# Fitting a nanobody to a Nostoc prepilin-type protein

The surface this nanobody covers is built mostly from loops, one lined with charged side chains and another rich in asparagine, with a hydrophobic patch of strand residues alongside. It belongs to a prepilin-type N-terminal cleavage/methylation domain-containing protein from Nostoc.

Target sequence: MSCKAFQALGTSTASSFNQAQQSYYLNHERFSTSLSELQTNIEPKMGKYNFFVKTINSPKKHEITYFYAVSSLSGLKSYVSAVAVIPDVNSKNNDILTITITCETNSPSQNKPTDPQIKNTDLSCGKEQFEIKH

Starting nanobody: QLQLVESGGGLVQAGGSLRLSCTASGRSFVMGWFRQGPGKEREFVANIMVTFGLEYYADSVKGRFTISRDNAKNTLYLQMNSLKSEDTAVYYCAAQGRYRTLDPDTVDSWGKGTRVTVSS

Folding the sequences together gives this model.
């Protein structure tokens, strides 16, 4: 059986990344493009996972940052999370909010998971994944 | 600094229409229009949140004016229909590089303005 303890590192690291990016956005009005910039203890390779970041900070696209926890073992599931900017539709001041999602692959995988999708103000997991609720 | 170039102003009869354009040469998160009529202060007309396409209008122009944007050309438009003499003003394109209220005191960049005259 794949070890639940290794997968817990993947999910807790994704949660920490999401929170760090939300805080970073509040202070800098952009998402960080790298793990080192976030002032976290997240190293690019920890436990049985390789960690990656992809960030889009362009007003021409939804501003969104992705975190990938890709398994280095054949028996472990992989994770992808996102933090996205959405409008605060109740605001008359052009305000925004950030929202998050964390997704787990349905089956063990050593491949980078498909990106979460943003549609209007909602994030959803990609194919063959399900959302982890906290 | 972000550069903004307006066009499309002119003379039009009451009840008529005009379309203003504003081409931007950089990044902006909120773009909009202000106007200044004779002897009046500069007032908000409309803005759009660039990424989200959310539009906000002053009450005096709701239902008559439509703001829009062409992302490929980085161009902001104001379609002005059912024009009235009180719409006579210099119209200014405005932009800012962060999400917040468009306010004459906080706008990052202004265009030079384009004159609209509505005659009866």
């Amino acid at each position: 059986m794949s070890c639940k303890a290794f997968q817990a590192l993947g999910t807790s690291t994704a949660s920490s990344f999401n929170q760090a990016q939300q805080s970073y956005y509040l202070n800098h009005e952009r998402f960080s493009t790298s793990l080192s910039e976030l002032q976290t203890n997240i190293e690019p390779k920890m436990g049985k996972y390789n960690f990656f970041v992809k960030t889009i900070n362009s007003p021409k696209k939804h501003e969104i940052t992705y975190f990938y926890a890709v398994s280095s073992l054949s028996g472990l599931k992989s994770y992808v999370s996102a933090v996205a900017v959405i409008p605060d539709v109740n605001s008359k001041n052009n305000d925004i909010l950030t929202i998050t999602i964390t997704c787990e692959t349905n089956s063990p995988s050593q491949n980078k998971p498909t990106d979460p999708q943003i549609k209007n103000t909602d994030l959803s997991c990609g194919k063959e994944q399900f959302e982890i609720k906290h | 600094q972000l550069q903004l170039v307006e066009s499309g102003g002119g003379l039009v009869q009451a009840g008529g229409s005009l379309r203003l354009s504003c081409t931007a040469s950089g990044r902006s998160f909120v773009m909009g229009w202000f106007r200044q009529g004779p002897g009046k202060e500069r007032e908000f007309v409309a803005n759009i949140m660039v990424t989200f396409g959310l539009e906000y209008y002053a009450d005096s122009v709701k239902g008559r004016f439509t703001i829009s944007r062409d992302n490929a050309k980085n161009t902001l438009y104001l379609q002005m229909n059912s024009l009235k003499s009180e719409d006579t003003a210099v119209y200014y394109c405005a932009a800012q590089g962060r999400y917040r209220t468009l306010d004459p005191d906080t706008v990052d960049s202004w265009g030079k303005g384009t004159r609209v005259t509505v005659s009866s």

Residues are numbered sequentially along each chain, not by an antibody scheme. On the target, the charged loop runs from P59 to E63, the asparagine-rich loop runs from S91 to D95, and the hydrophobic patch comprises V85, I86, P87 and I96.

Each variant is made from the best design so far, the template, and compared with it. All structures and effects on binding are computed estimates, untested by experiment.

1. Y99F removes the hydroxyl from a binder tyrosine that rests against the target's I96. The variant ranks lower, and the template stays. The model cannot place it confidently on the target, and since the hydroxyl has no evident partner in this template, the contacts do not explain the loss.

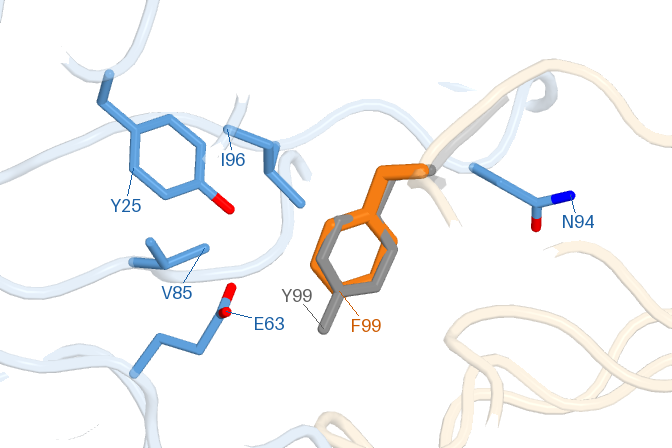
Y99F laid onto the template's pose, with the old side chain in gray, the new one in orange and target residues Y25, E63, V85, N94 and I96 in blue. Dashes in these pictures mark polar contacts in a single prediction; a bond that most other predictions lack is treated as absent in the text.

2. R100L puts leucine in place of an arginine whose backbone hydrogen-bonds to the target's N94. This is predicted to impair binding and is dropped. No reliable pose emerges, but a branched, greasy side chain may be a poor neighbor for so polar a loop.

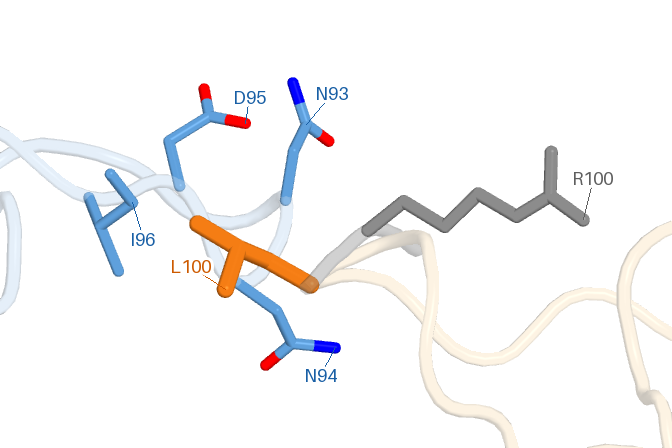
R100L overlaid on the template's pose beside target residues N93 to I96.

3. L54W enlarges a leucine that leans on the target's P87. By the model, the variant is less likely to bind, so leucine stays. Its placement is uncertain; perhaps tryptophan's double ring needs more room than the proline leaves.

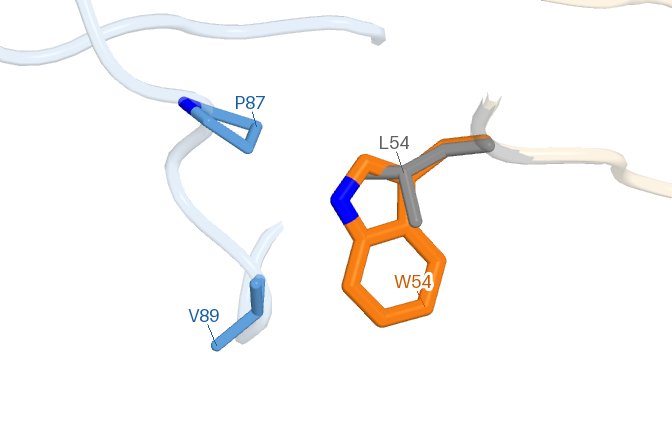
L54W overlaid on the template's pose near target P87 and V89.

4. S28M lengthens a serine that only grazes the target's P59. The variant ranks higher and becomes the template. Methionine makes just as little contact, while the binder's N74 gains a hydrogen bond to target K60, so any benefit may be indirect.

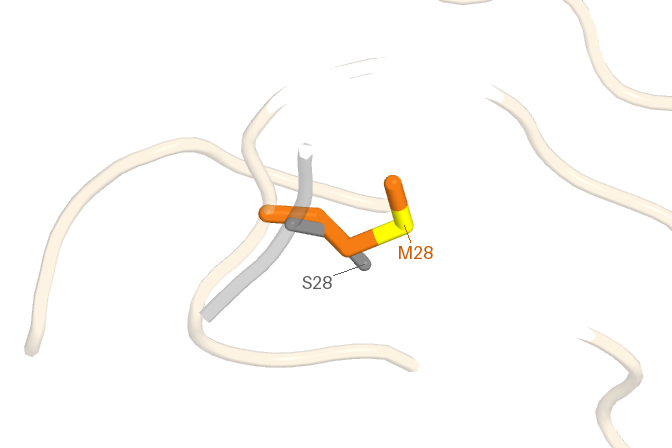
S28M, with no target residue close enough to be drawn.

5. R100G removes the arginine side chain at the position whose backbone bonds to target N94. The mutation is predicted to boost binding greatly and is carried forward. Glycine keeps that bond and adds a backbone-to-backbone one with N94, although the binder's T101 loses one of its bonds to target N93. Glycine's small size and flexibility probably let the two main chains fit together more closely.

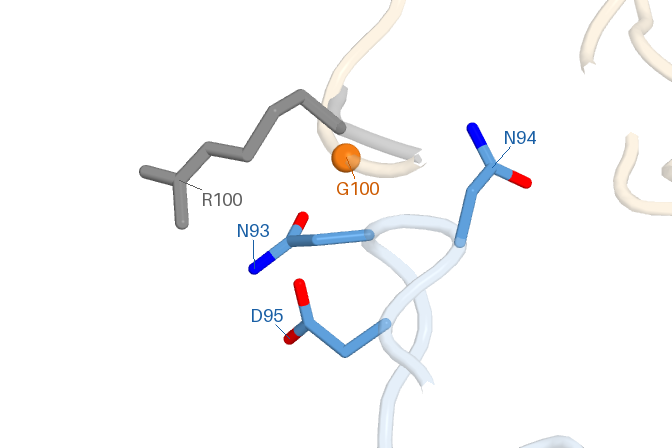
R100G beside target N93, N94 and D95.

6. G100Q gives this glycine, with its two bonds to target N94, a neutral polar side chain. The variant ranks far worse, and glycine stays. Glutamine holds one bond but loses the backbone-to-backbone link, which suggests that main-chain geometry matters more here than polarity.

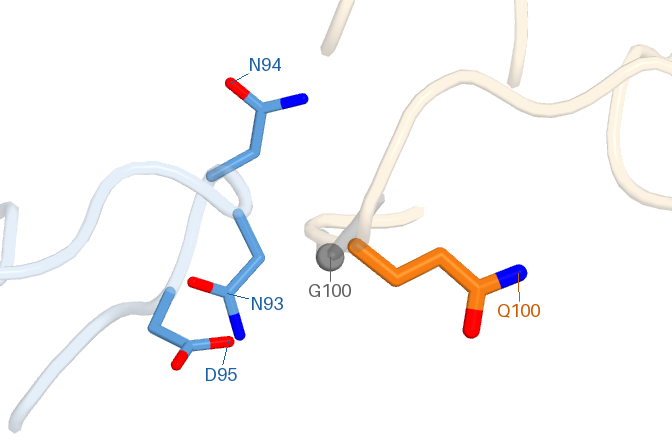
G100Q beside target N93, N94 and D95.

7. F52P replaces a phenylalanine nestled among the target's H62, V85, I86 and P87. Predicted binding diminishes sharply, and the mutation is discarded. The model finds no dependable pose. Proline probably cannot cover the patch as the aromatic ring does, and it may also distort the binder's loop.

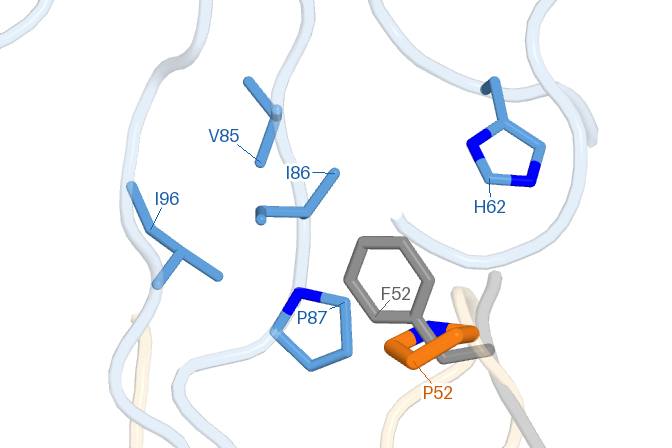
F52P overlaid on the template's pose among target H62, V85, I86, P87 and I96.

8. M28S/F29R returns the methionine grazing target P59 to serine and swaps a phenylalanine lying against target P59 and E63 for arginine. The pair ranks better and forms the new template. S28 has no steady contact, but R29 makes a salt bridge with target E63 and hydrogen-bonds to target Y25 and the backbone of target E29. Elsewhere, the binder's Y99 gains a bond to E63, and its R27 gains contact with target K60 while losing a bond to target N57. The binder's R98 stops packing against E29, and its K62 comes near the like-charged target K92. Arginine's fit to an acidic spot is the likeliest source of the gain, though neither mutation is tested alone here.

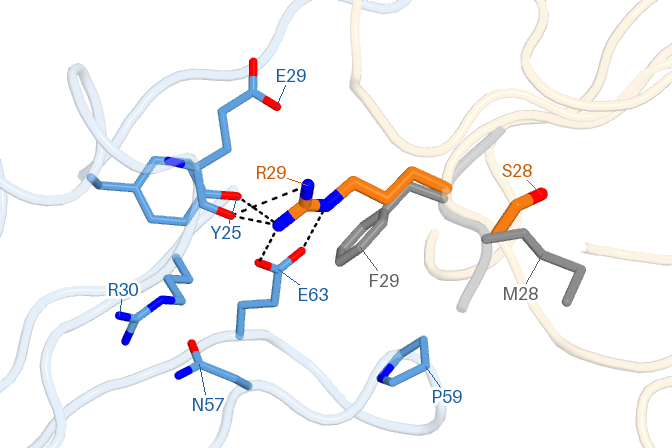
M28S/F29R with target Y25, E29, R30, N57, P59 and E63.

9. R29N/T51W changes the arginine that engages target Y25, E29 and E63, along with a threonine bonded to the backbone of target P59. The model rates this variant far less likely to bind, and the template holds. With no trustworthy pose, either mutation could be responsible: asparagine lacks arginine's reach and charge, and tryptophan puts bulk where a small hydroxyl sat.

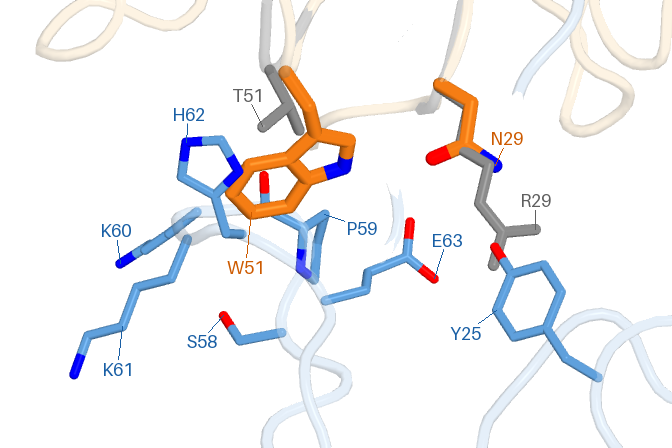
R29N/T51W overlaid on the template's pose near target Y25 and S58 to E63.

10. G100E puts glutamate at the glycine paired with target N94. It ranks far lower and is not kept. The pose is unresolved, but a side chain probably disturbs the backbone pairing again, and the target's nearby D95 may repel the added charge.

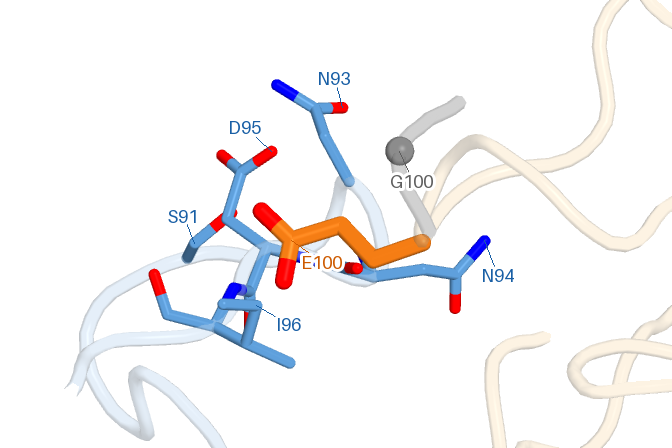
G100E overlaid on the template's pose beside target S91 and N93 to I96.

11. R27E/Y99F reverses the charge of an arginine that touches target P59 and K60 and bonds to the P59 backbone. It also takes the hydroxyl from the tyrosine that contacts target I96 and now bonds to E63. Predicted binding is about unchanged, so the template stays. E27 still touches P59 and K60 and bonds to target S58, while F99 loses the E63 bond but lies against target V85 and I96. Binder K62 is also no longer close to target K92. Gains and losses may cancel, given that Y99F alone ranks lower on the starting design.

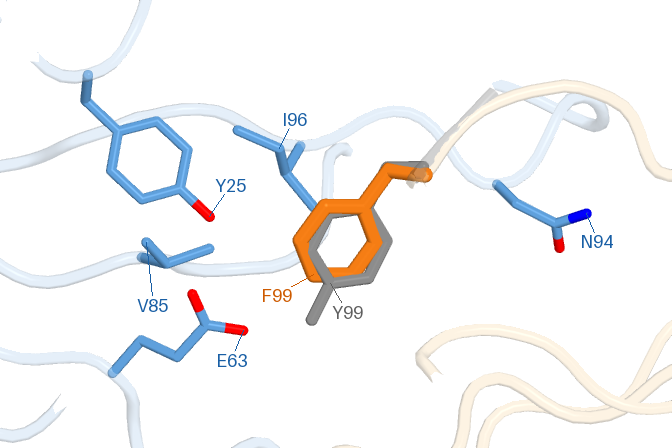
The Y99F mutation with target Y25, E63, V85, N94 and I96.

12. Y99V trades the same tyrosine, with its contacts to target E63 and I96, for a short branched residue. This is predicted to impair binding severely, and tyrosine is retained. The variant cannot be positioned with confidence; valine is probably too short to fill the ring's place.

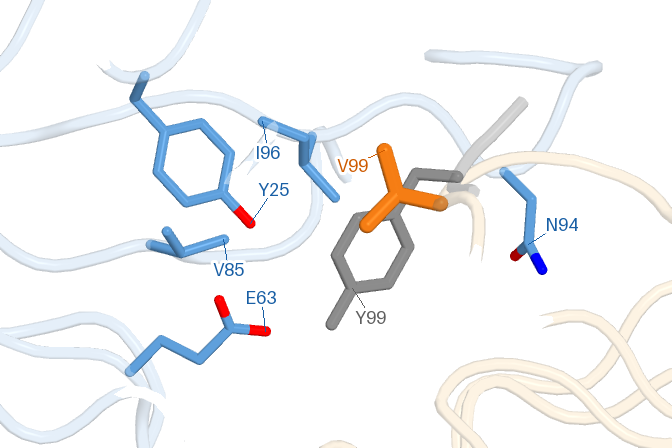
Y99V overlaid on the template's pose with target Y25, E63, V85, N94 and I96.

13. R27E/R29M replaces both the arginine on target P59 and K60 and the one engaging target Y25, E29 and E63. The variant ranks much worse and is set aside. E27 still touches P59 and K60, but M29 only rests on P59, without the salt bridge or hydrogen bonds. Because R27E is tolerated in variant 11, losing R29 is the likelier cause.

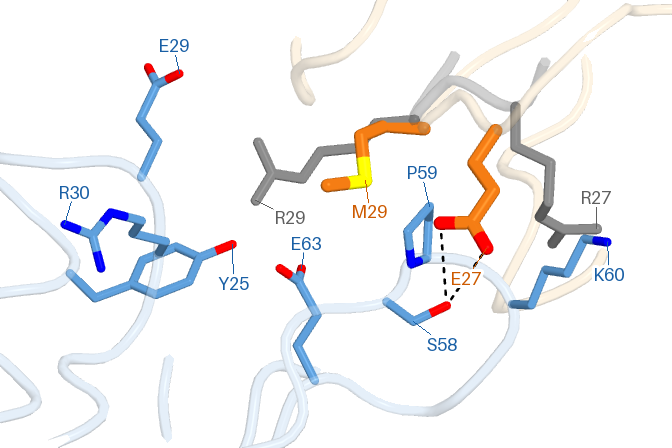
R27E/R29M with target Y25, E29, P59, K60 and E63.

14. M49L/G100R alters a methionine spanning target P87 and N94 and restores arginine at the glycine paired with N94. Binding is far less likely by the model, and neither mutation is kept. L49 touches only N94, and R100 lacks the backbone-to-backbone bond. The binder's V30 loses contact with N94 and its Y99 loses the E63 bond, although its T51 and R98 gain packing against target H62 and E29, respectively. Variant 5 suggests that losing glycine could explain much of the drop, leaving leucine's share unknown.

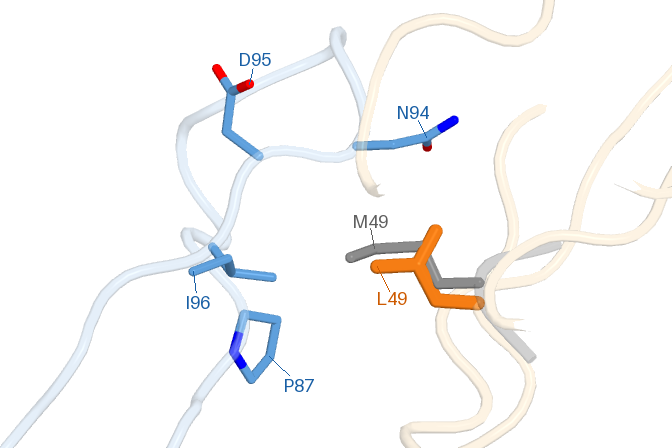
The M49L mutation with target P87, N94, D95 and I96.

15. N47R/T101P changes an asparagine bonded to target N94 and a threonine whose backbone pairs with that of target N93. Together they are predicted to diminish binding, and the template is unchanged. R47 touches N94 and bonds to both it and the backbone of target K92, whereas P101 merely rests against N93. The binder's R27 and V30 lose contact with target K60 and N94, respectively. Proline has no amide hydrogen and restricts the main chain, so the lost pairing may outweigh the new contacts, though the two effects cannot be separated.

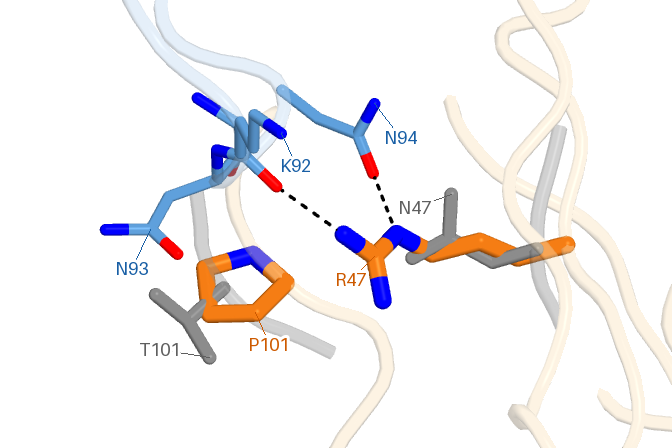
N47R/T101P beside target K92, N93 and N94.

The best design overall is variant 8, which differs from the start by F29R/R100G. It ranks far higher than the starting nanobody, and its interface is predicted with confidence.

Final nanobody: QLQLVESGGGLVQAGGSLRLSCTASGRSRVMGWFRQGPGKEREFVANIMVTFGLEYYADSVKGRFTISRDNAKNTLYLQMNSLKSEDTAVYYCAAQGRYGTLDPDTVDSWGKGTRVTVSS

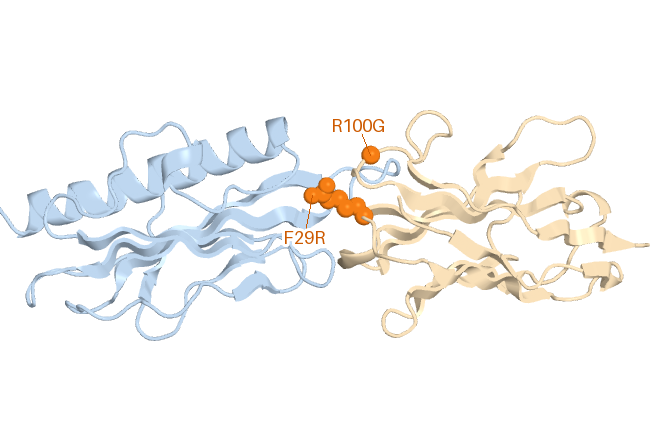
The whole final complex, with the target in pale blue, the binder in pale orange and the side chains that differ from the start as orange spheres.

Along the target's asparagine-rich loop, the predictions favor main-chain pairing: glycine at binder position 100 against N94, and a backbone at 101 that can bond to N93. The binder's V30, N47, M49 and Y56 also gather around N94. At the acidic spot, they favor arginine at binder position 29, long and positive enough to link target Y25, E29 and E63.

The hydrophobic patch appears best served by aromatic rings at binder positions 52 and 99, with M49 and L54 against target P87. The binder's R27 and T51 bond to the target's P59 backbone, though position 27 can accept glutamate in at least one combination. The predictions argue against any of the tested side chains in place of G100, proline at 52, valine at 99 and tryptophan at 54. Less directly, through paired mutations, they also disfavor a neutral residue at 29 and proline at 101.